Recognition of a Defence against restriction A C-terminal domain-containing protein by a minibinder

The starting design was a 66-residue helical minibinder that rested its second and third helices against the strands and loops of a Defence against restriction A C-terminal domain-containing protein. All structures and binding changes described here were computed by a model, not measured.

Target sequence: MIFVPLLHYFKCKNQYSGSEDGMRYLLSPGKRSVPDPDGGEGAQKEEAILTVDIWPDPWALDRTDPALRRKMVFPLTDEGRAAAAEYLSSAYSTDLALWKQRPSILDCEPWSPPPKGEDAESGESK

Starting binder: QSPRSLRRKLERFLADNPNSDDARRVFEAGMMMISKGVSPAKIVMKGLPMLNSPRLADQLRRLANQ

Structure prediction before any mutation:
């Protein structure tokens, strides 16, 4: 079972980073503006949210190929937390091959930022 | 820095962050790399980008520089 902290943990503005056999995940409390149906035309209200990011081992989220990242947003409520936990469990079981195929940390070079979008010198990386 | 010194630092890092999966993952990767003879400097270079929290990364960096 994939661990998700209790709602109070996130209401205290804490992030939680976890993993399950090669699937890494980050749970982040936040807020977003949404239309307020009770506030008249153009009115907005804040909604508390729980953002779930999923990506494969071994690097941190922002050091992982964006094409491999997934993001889902849930209400920051007990129901939203439960839905986030179900999302995590489903992503894990659906894509086991992806999570299991990540290279060992021994076989990886230390992470480095990608090259700029233009050729730096000769147009090939070393 | 010696492999024995790095082992103690990684144990301290884990002990200071007992509820952090990221810290546990760095500890386990670090112990495996030590057992395979990876240099302490390379172990730290590989461990730092595994951490999602800037606070954890700063903590590891400070421990490694002692």
């Amino acid at each position: 079972m994939i661990f998700v902290p209790l709602l109070h943990y996130f209401k205290c503005k804490n992030q939680y980073s976890g993993s399950e056999d090669g699937m890494r995940y980050l749970l982040s409390p936040g807020k977003r503006s949404v239309p307020d149906p009770d506030g008249g035309e153009g009115a907005q209200k804040e909604e508390a949210i729980l953002t779930v990011d999923i990506w494969p081992d071994p690097w941190a989220l922002d050091r992982t190929d964006p094409a491999l990242r997934r993001k889902m947003v849930f209400p920051l409520t007990d129901e939203g937390r439960a839905a986030a936990a179900e999302y995590l469990s489903s992503a894990y079981s659906t894509d086991l091959a992806l999570w299991k195929q990540r290279p060992s940390i021994l076989d990886c070079e230390p992470w480095s930022p990608p090259p700029k979008g233009e050729d730096a010198e000769s147009g090939e990386s070393k | 820095q010696s492999p024995r010194s790095l082992r103690r630092k990684l144990e301290r890092f884990l002990a200071d962050n007992p509820n952090s999966d990221d810290a546990r993952r760095v500890f386990e990767a670090g112990m495996m790399m030590i057992s395979k003879g990876v240099s302490p400097a390379k172990i730290v270079m590989k461990g730092l980008p595994m951490l999602n929290s800037p606070r954890l990364a700063d903590q590891l960096r400070r421990l490694a520089n002692q």

On the binder's second helix, Asp21, Asp22 and Arg25 met a polar patch formed by target Ser17, Ser19, Arg24 and Asp57, while Met32, Met33 and Lys36 lay against target Ile105 and Leu106. On the third helix, Lys46 hydrogen-bonded to the backbone of that same target loop, and Pro49 and Met50 covered target Trp59. In the binder loop that followed, Asn52 touched target Trp55 and Ala60 and hydrogen-bonded to Ser17 and the Leu61 backbone. Each mutant was made from, and compared with, the current lead, initially this design.

Carrying D21Q, K46R and N52L, the modelled complex appeared far less stable than the starting one. No reliable binding pose emerged. All three original residues had hydrogen-bonded to the target backbone, an interaction sensitive to reach and direction, and the leucine side chain could form no such bond.

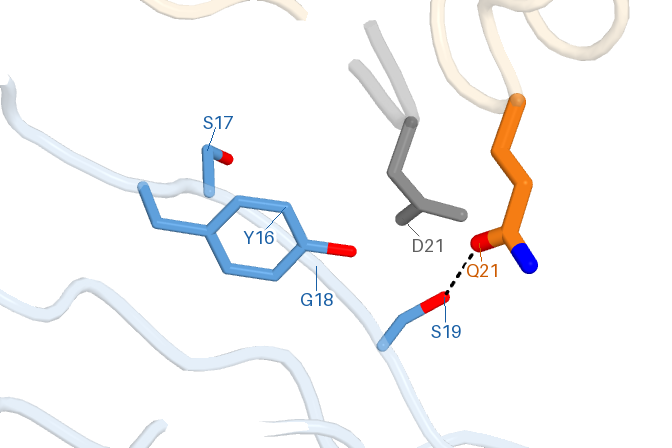
Binder mutation D21Q, with the old side chain in gray, the new one in orange, and target Tyr16, Ser17, Gly18 and Ser19 in blue. In every panel, a dashed line is a polar contact in that particular model; the text follows the consensus of the predictions, so the two can differ.

D22I, R24Y and N52D were predicted to weaken binding greatly. The model could not place this mutant with confidence. Binder Arg24 had only grazed the target, so likelier causes were the removal of the salt bridge from binder Asp22 to target Arg24 and the loss of the donor amide of binder Asn52.

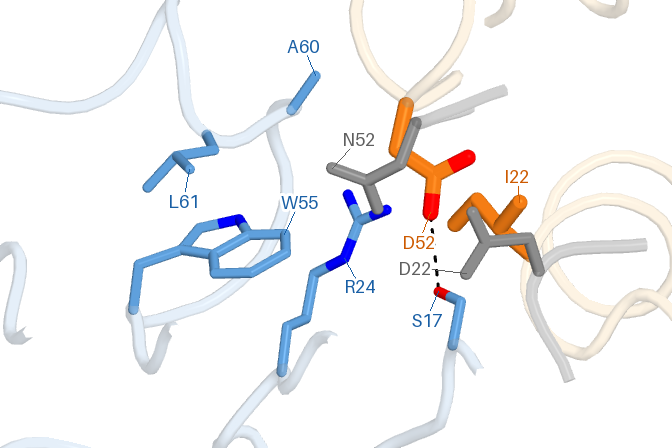
N52D and D22I with target Ser17, Arg24, Trp55, Ala60 and Leu61.

For M33F, K42G and L51M, the model expected binding to fall steeply. The phenylalanine reached target Leu106 as well as Ile105, but binder Asp21 and Asp22 lost hydrogen bonds to the target's Ser19 backbone and Ser17, respectively. Binder positions 42 and 51 made little contact before or after, although glycine may have loosened the third helix.

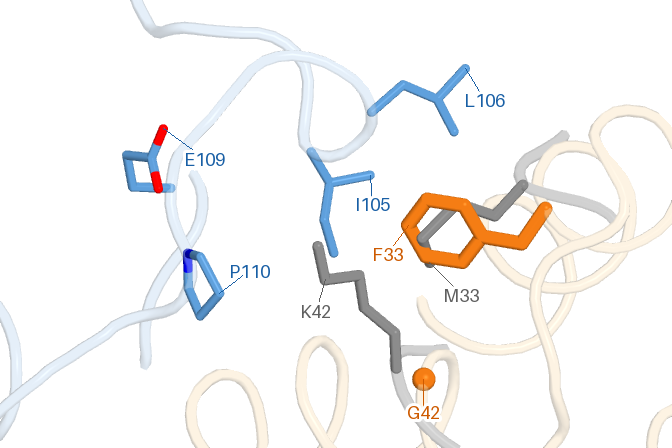
M33F and K42G with target Ile105, Leu106, Glu109 and Pro110.

For the binder carrying D21I, K42H and L51K, predicted association was strongly disfavored relative to the current lead. Its position on the target was uncertain. Of the replaced residues, only Asp21 had been firmly engaged, and isoleucine could not reproduce its hydrogen bonds to target Ser19.

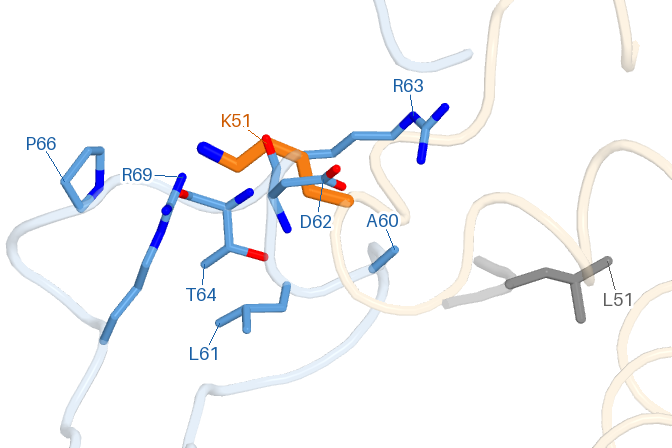
L51K laid onto the earlier design's pose, near target Ala60, Leu61, Asp62 and Arg63.

Taken together, D21N, L51V and N52V read as a large loss for predicted binding. Again there was no dependable pose. Asparagine kept the shape of binder Asp21 without its charge, while valine removed the amide linking binder position 52 to target Ser17 and Leu61. The starting design remained the current lead.

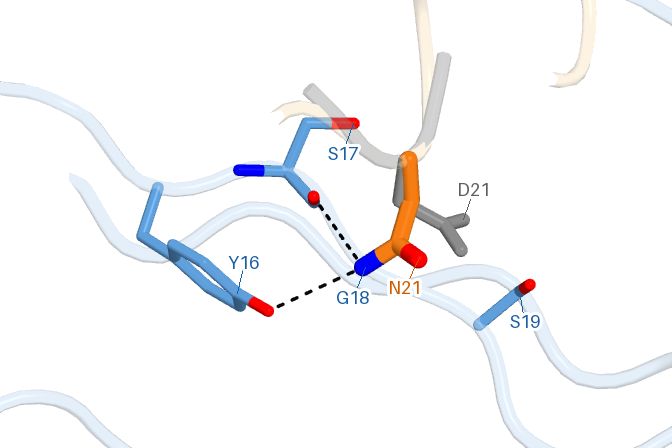
D21N beside target Tyr16, Ser17, Gly18 and Ser19.

The computed verdict on R25K, K36R and K42Y was a gain, and this mutant became the current lead. Binder Lys25 kept the hydrogen bond to target Ser19 and the salt bridge to Asp57. Binder Arg36 still lay on target Leu106, and Tyr42, like the lysine before it, had no steady partner. Binder Ala29 and Met50 now met target Ile105 as Met33 moved from it to Leu106. This wider nonpolar coverage may have outweighed hydrogen bonds lost by binder Asp21 and Asp22, but no single mutation could be credited.

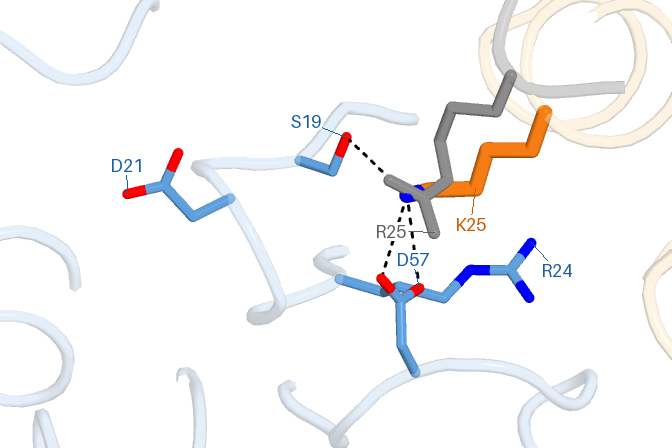
R25K among target Ser19, Asp21, Arg24 and Asp57.

With D21Q, K25E and M32L, the modelled complex appeared much less stable than the current lead. Binder Glu25 gained a salt bridge to target Arg24 but now faced the like charge of Asp57, and binder Gln21 lost the hydrogen bond to target Ser19. Since the leucine preserved contact with target Leu106, the polar changes seemed the likelier cause.

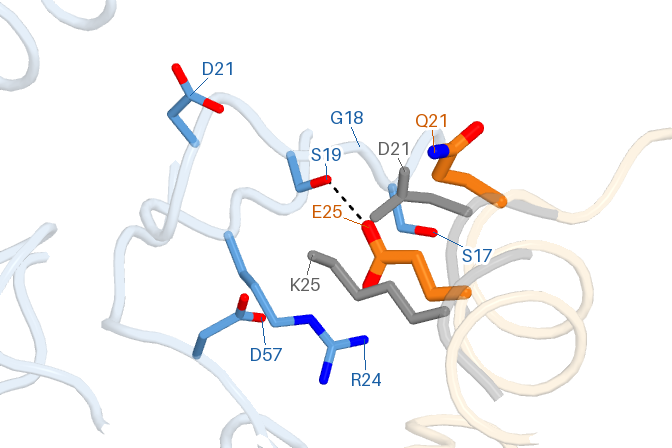
K25E and D21Q with target Ser17, Gly18, Ser19, Arg24 and Asp57.

K25A, M33K and M50E severely weakened predicted binding. No trustworthy pose was found. Alanine could not pair with target Asp57, and the other mutations put charges where methionines had covered target Trp59, Ile105 and Leu106. Such surfaces offer little compensation for stripping water from a charged group.

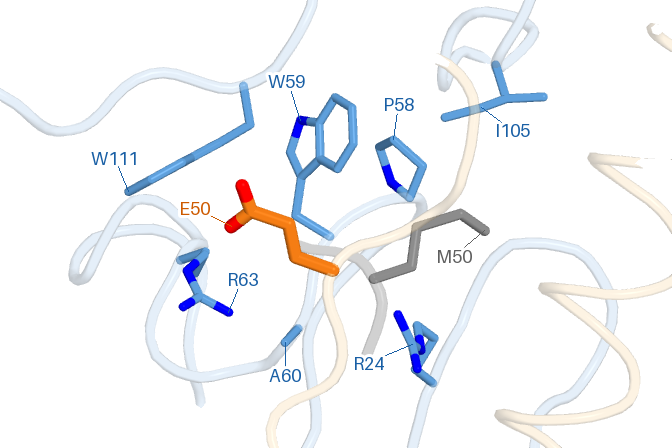
M50E laid onto the earlier design's pose, near target Arg24, Trp59 and Ile105.

For D22E, L51Y and N52L, binding was expected to drop sharply. The model settled on no clear arrangement. Glutamate retained the charge that had paired with target Arg24 but lengthened the reach, tyrosine added bulk at the interface's edge, and leucine lacked the amide that had bonded to the target's Leu61 backbone.

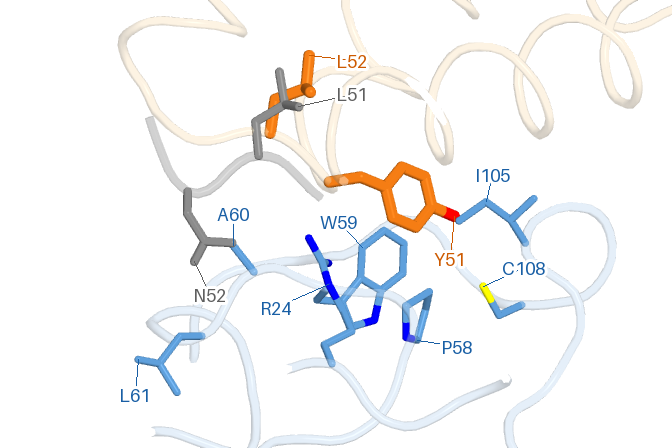
L51Y and N52L laid onto the earlier design's pose, near target Trp59, Ala60 and Leu61.

With P49L, M50E and L51D, computed association was heavily disfavored relative to the current lead. The binder could not be located reliably on the target. Two adjacent acids plausibly suited the largely nonpolar surface around target Trp59 poorly, though their effect was mixed with that of replacing the proline.

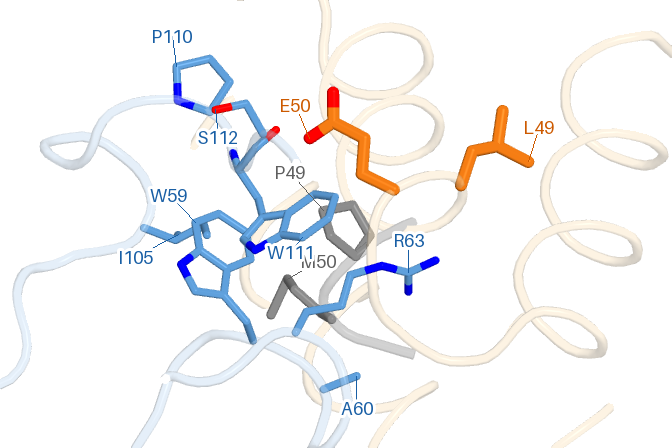
M50E and P49L laid onto the earlier design's pose, near target Trp59, Ala60, Ile105 and Pro110.

D21S, M32R and M50F amounted to a large predicted loss. The short serine only brushed the target strand from Ser17 to Ser19, while the arginine still lay on target Leu106. Binder Phe50 kept its contact with target Ile105 but met Pro58 instead of Trp59, suggesting that a rigid ring could not follow the flexible methionine.

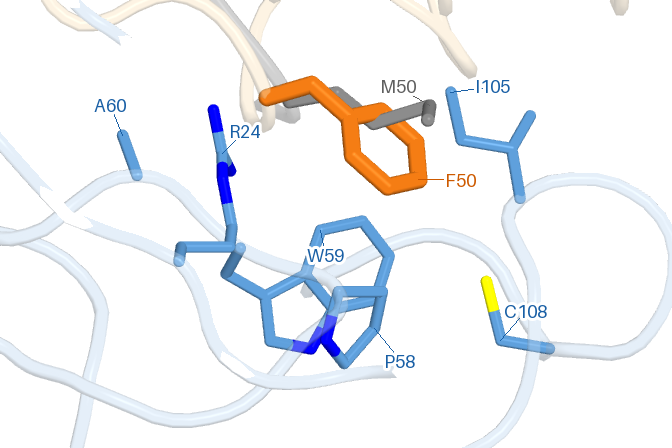
M50F with target Arg24, Pro58, Trp59 and Ile105.

The predicted verdict on M32A, R36E and L48A was roughly neutral, and the mutations were not kept. Binder Ala32 still touched target Leu106, whereas Glu36 no longer did, and Ala48 gave up a marginal contact with target Arg63. Binder Lys46 gained packing against target Cys108. The three original side chains therefore seemed to contribute little.

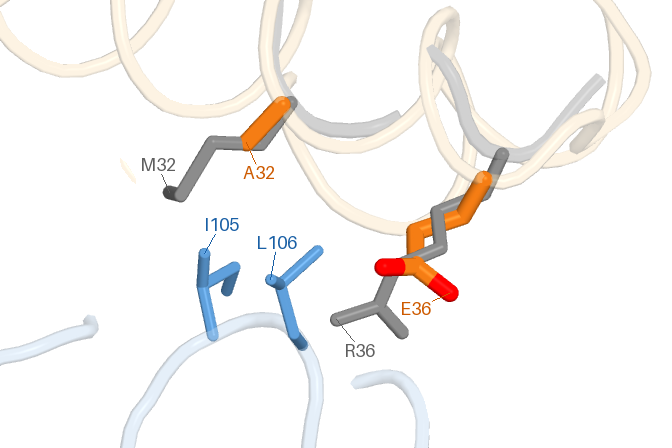
M32A and R36E beside target Ile105 and Leu106.

Carrying S5E, M45R and K46R, the modelled complex appeared more stable, and the mutant became the current lead. Binder Arg46 retained hydrogen bonds to the target backbone at Ile105 and Cys108, adding a salt bridge to Glu109 and packing against Trp59. Its broad guanidinium group, able to serve several partners at once, offered a plausible but unisolated explanation. K46R had earlier accompanied a large predicted loss alongside D21Q and N52L, so any benefit depended on context. Binder position 5 stayed clear of the target, and position 45 relinquished target Pro110, which binder Pro49 now touched.

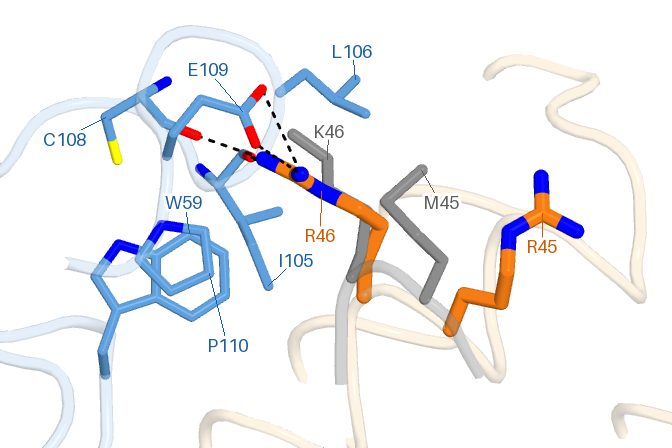
K46R and M45R with target Trp59, Ile105, Cys108, Glu109 and Pro110.

K25L, R36A and R46K were predicted to weaken binding greatly. The binder shifted, and none of the new side chains held a steady contact, so the salt bridges to target Asp57 and Glu109 both vanished. Lysine had served at binder position 46 before, suggesting that the reversion alone did not explain the displacement.

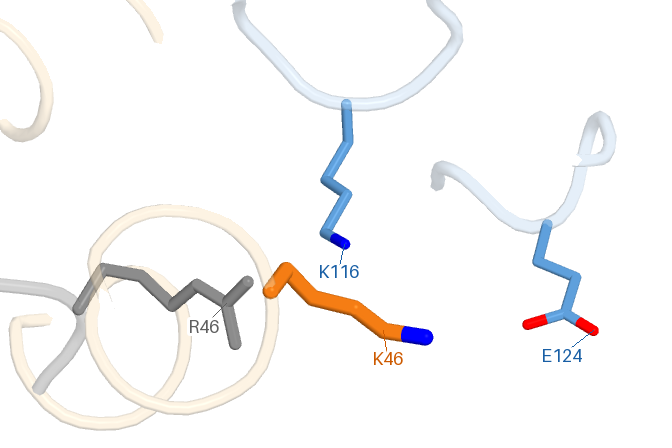
R46K with the old binder laid onto the new pose, near target Lys116 and Glu124.

For M32Y, R46E and N52M, the model expected a large fall in binding. The pose moved, although the tyrosine maintained contact with target Leu106. Binder Glu46 disengaged, consistent with an acid being unable to donate hydrogen bonds to backbone carbonyls and being repelled by target Glu109. Binder Met52 lost target Trp55 and Leu61 and merely skimmed Ala60.

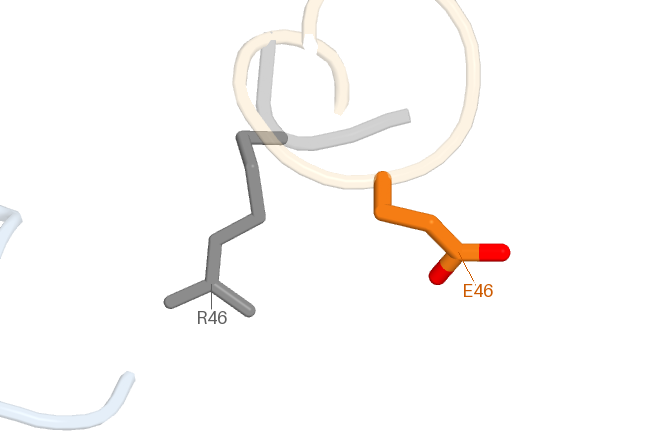
R46E with the old binder laid onto the new pose and no target residue close enough to be drawn.

For the mutant bearing D21S, K25M and M50P, predicted association was far less favorable than for the current lead. Its placement was unresolved. The first two mutations removed charges facing the polar patch, and a proline directly after binder Pro49 may have distorted the backbone that bonded to target Arg24 and Ala60.

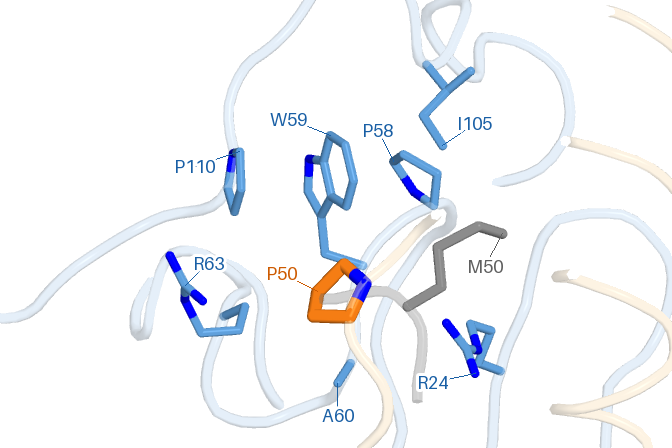
M50P laid onto the earlier design's pose, near target Arg24, Trp59, Ala60 and Ile105.

On the model's reading, D21N, K25N and M50V were a major loss for binding. Binder Asn21 hydrogen-bonded to target Ser17 and Ser19, and Val50 kept the methionine's partners, but binder Asn25 scarcely reached the target. The missing salt bridge to target Asp57 was the most evident suspect, though packing also changed elsewhere.

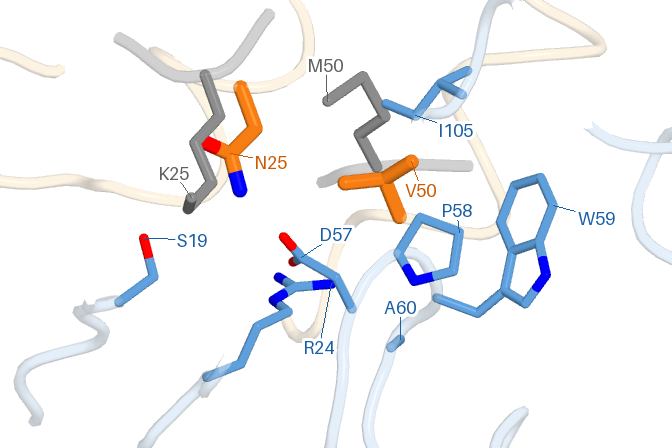
M50V and K25N with target Ser19, Arg24, Asp57, Trp59 and Ile105.

The computed verdict on R24K, P49L and L51I was about neutral, and the current lead was retained. Binder Lys24 lost the hydrogen bond that arginine had made to target Ser19, and Ile51 stayed peripheral. Binder Leu49 reproduced proline's contacts with target Trp59, Arg63 and Pro110 and its backbone bond to Ala60. This tolerance suggested that the earlier loss involving P49L owed more to the accompanying acids.

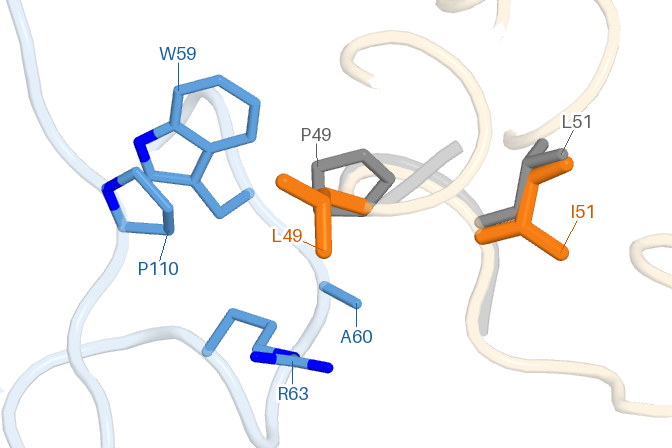
P49L and L51I with target Trp59, Ala60, Arg63 and Pro110.

The best design overall combined R25K, K36R and K42Y with S5E, M45R and K46R. It was predicted to bind far better than the starting design, through a confidently modelled interface.

Final binder: QSPRELRRKLERFLADNPNSDDARKVFEAGMMMISRGVSPAYIVRRGLPMLNSPRLADQLRRLANQ

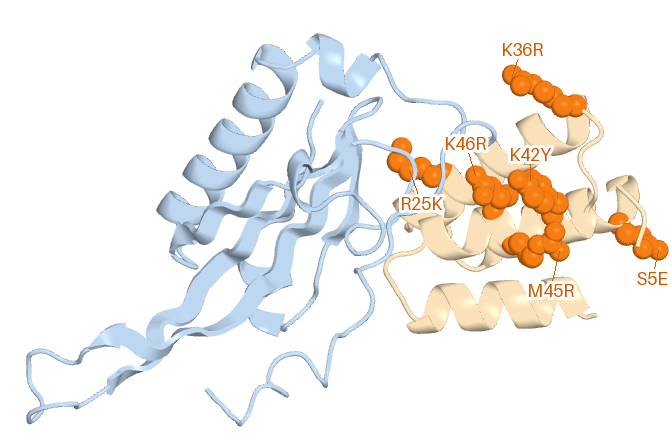
The whole final complex, with the target in pale blue, the binder in pale orange and side chains that differ from the start as orange spheres.

The predictions favored a binder with two positive anchors flanking a nonpolar center, although the roles were inferred from mutations made in groups. Lysine at binder position 25 paired with target Asp57, and arginine at 46 engaged target Glu109, Trp59 and the nearby loop backbone. Between them, flexible methionines at 33 and 50 covered target Ile105, Leu106 and Trp59, helped by proline or leucine at 49. The favored polar contacts came from aspartates at binder positions 21 and 22, facing target Ser17, Ser19 and Arg24, and from asparagine at 52, bonded to the target's Leu61 backbone.

Binder positions 24, 32, 36, 42, 45, 48 and 51 tolerated at least some change. The changes to avoid were those that repeatedly accompanied large predicted losses: removing the positive charge at 25, or replacing binder Asp21, Asp22, Met33, Met50 or Asn52. An acid at 46 also appeared unsuitable, and added nonpolar contact was no dependable substitute for well-placed salt bridges and hydrogen bonds.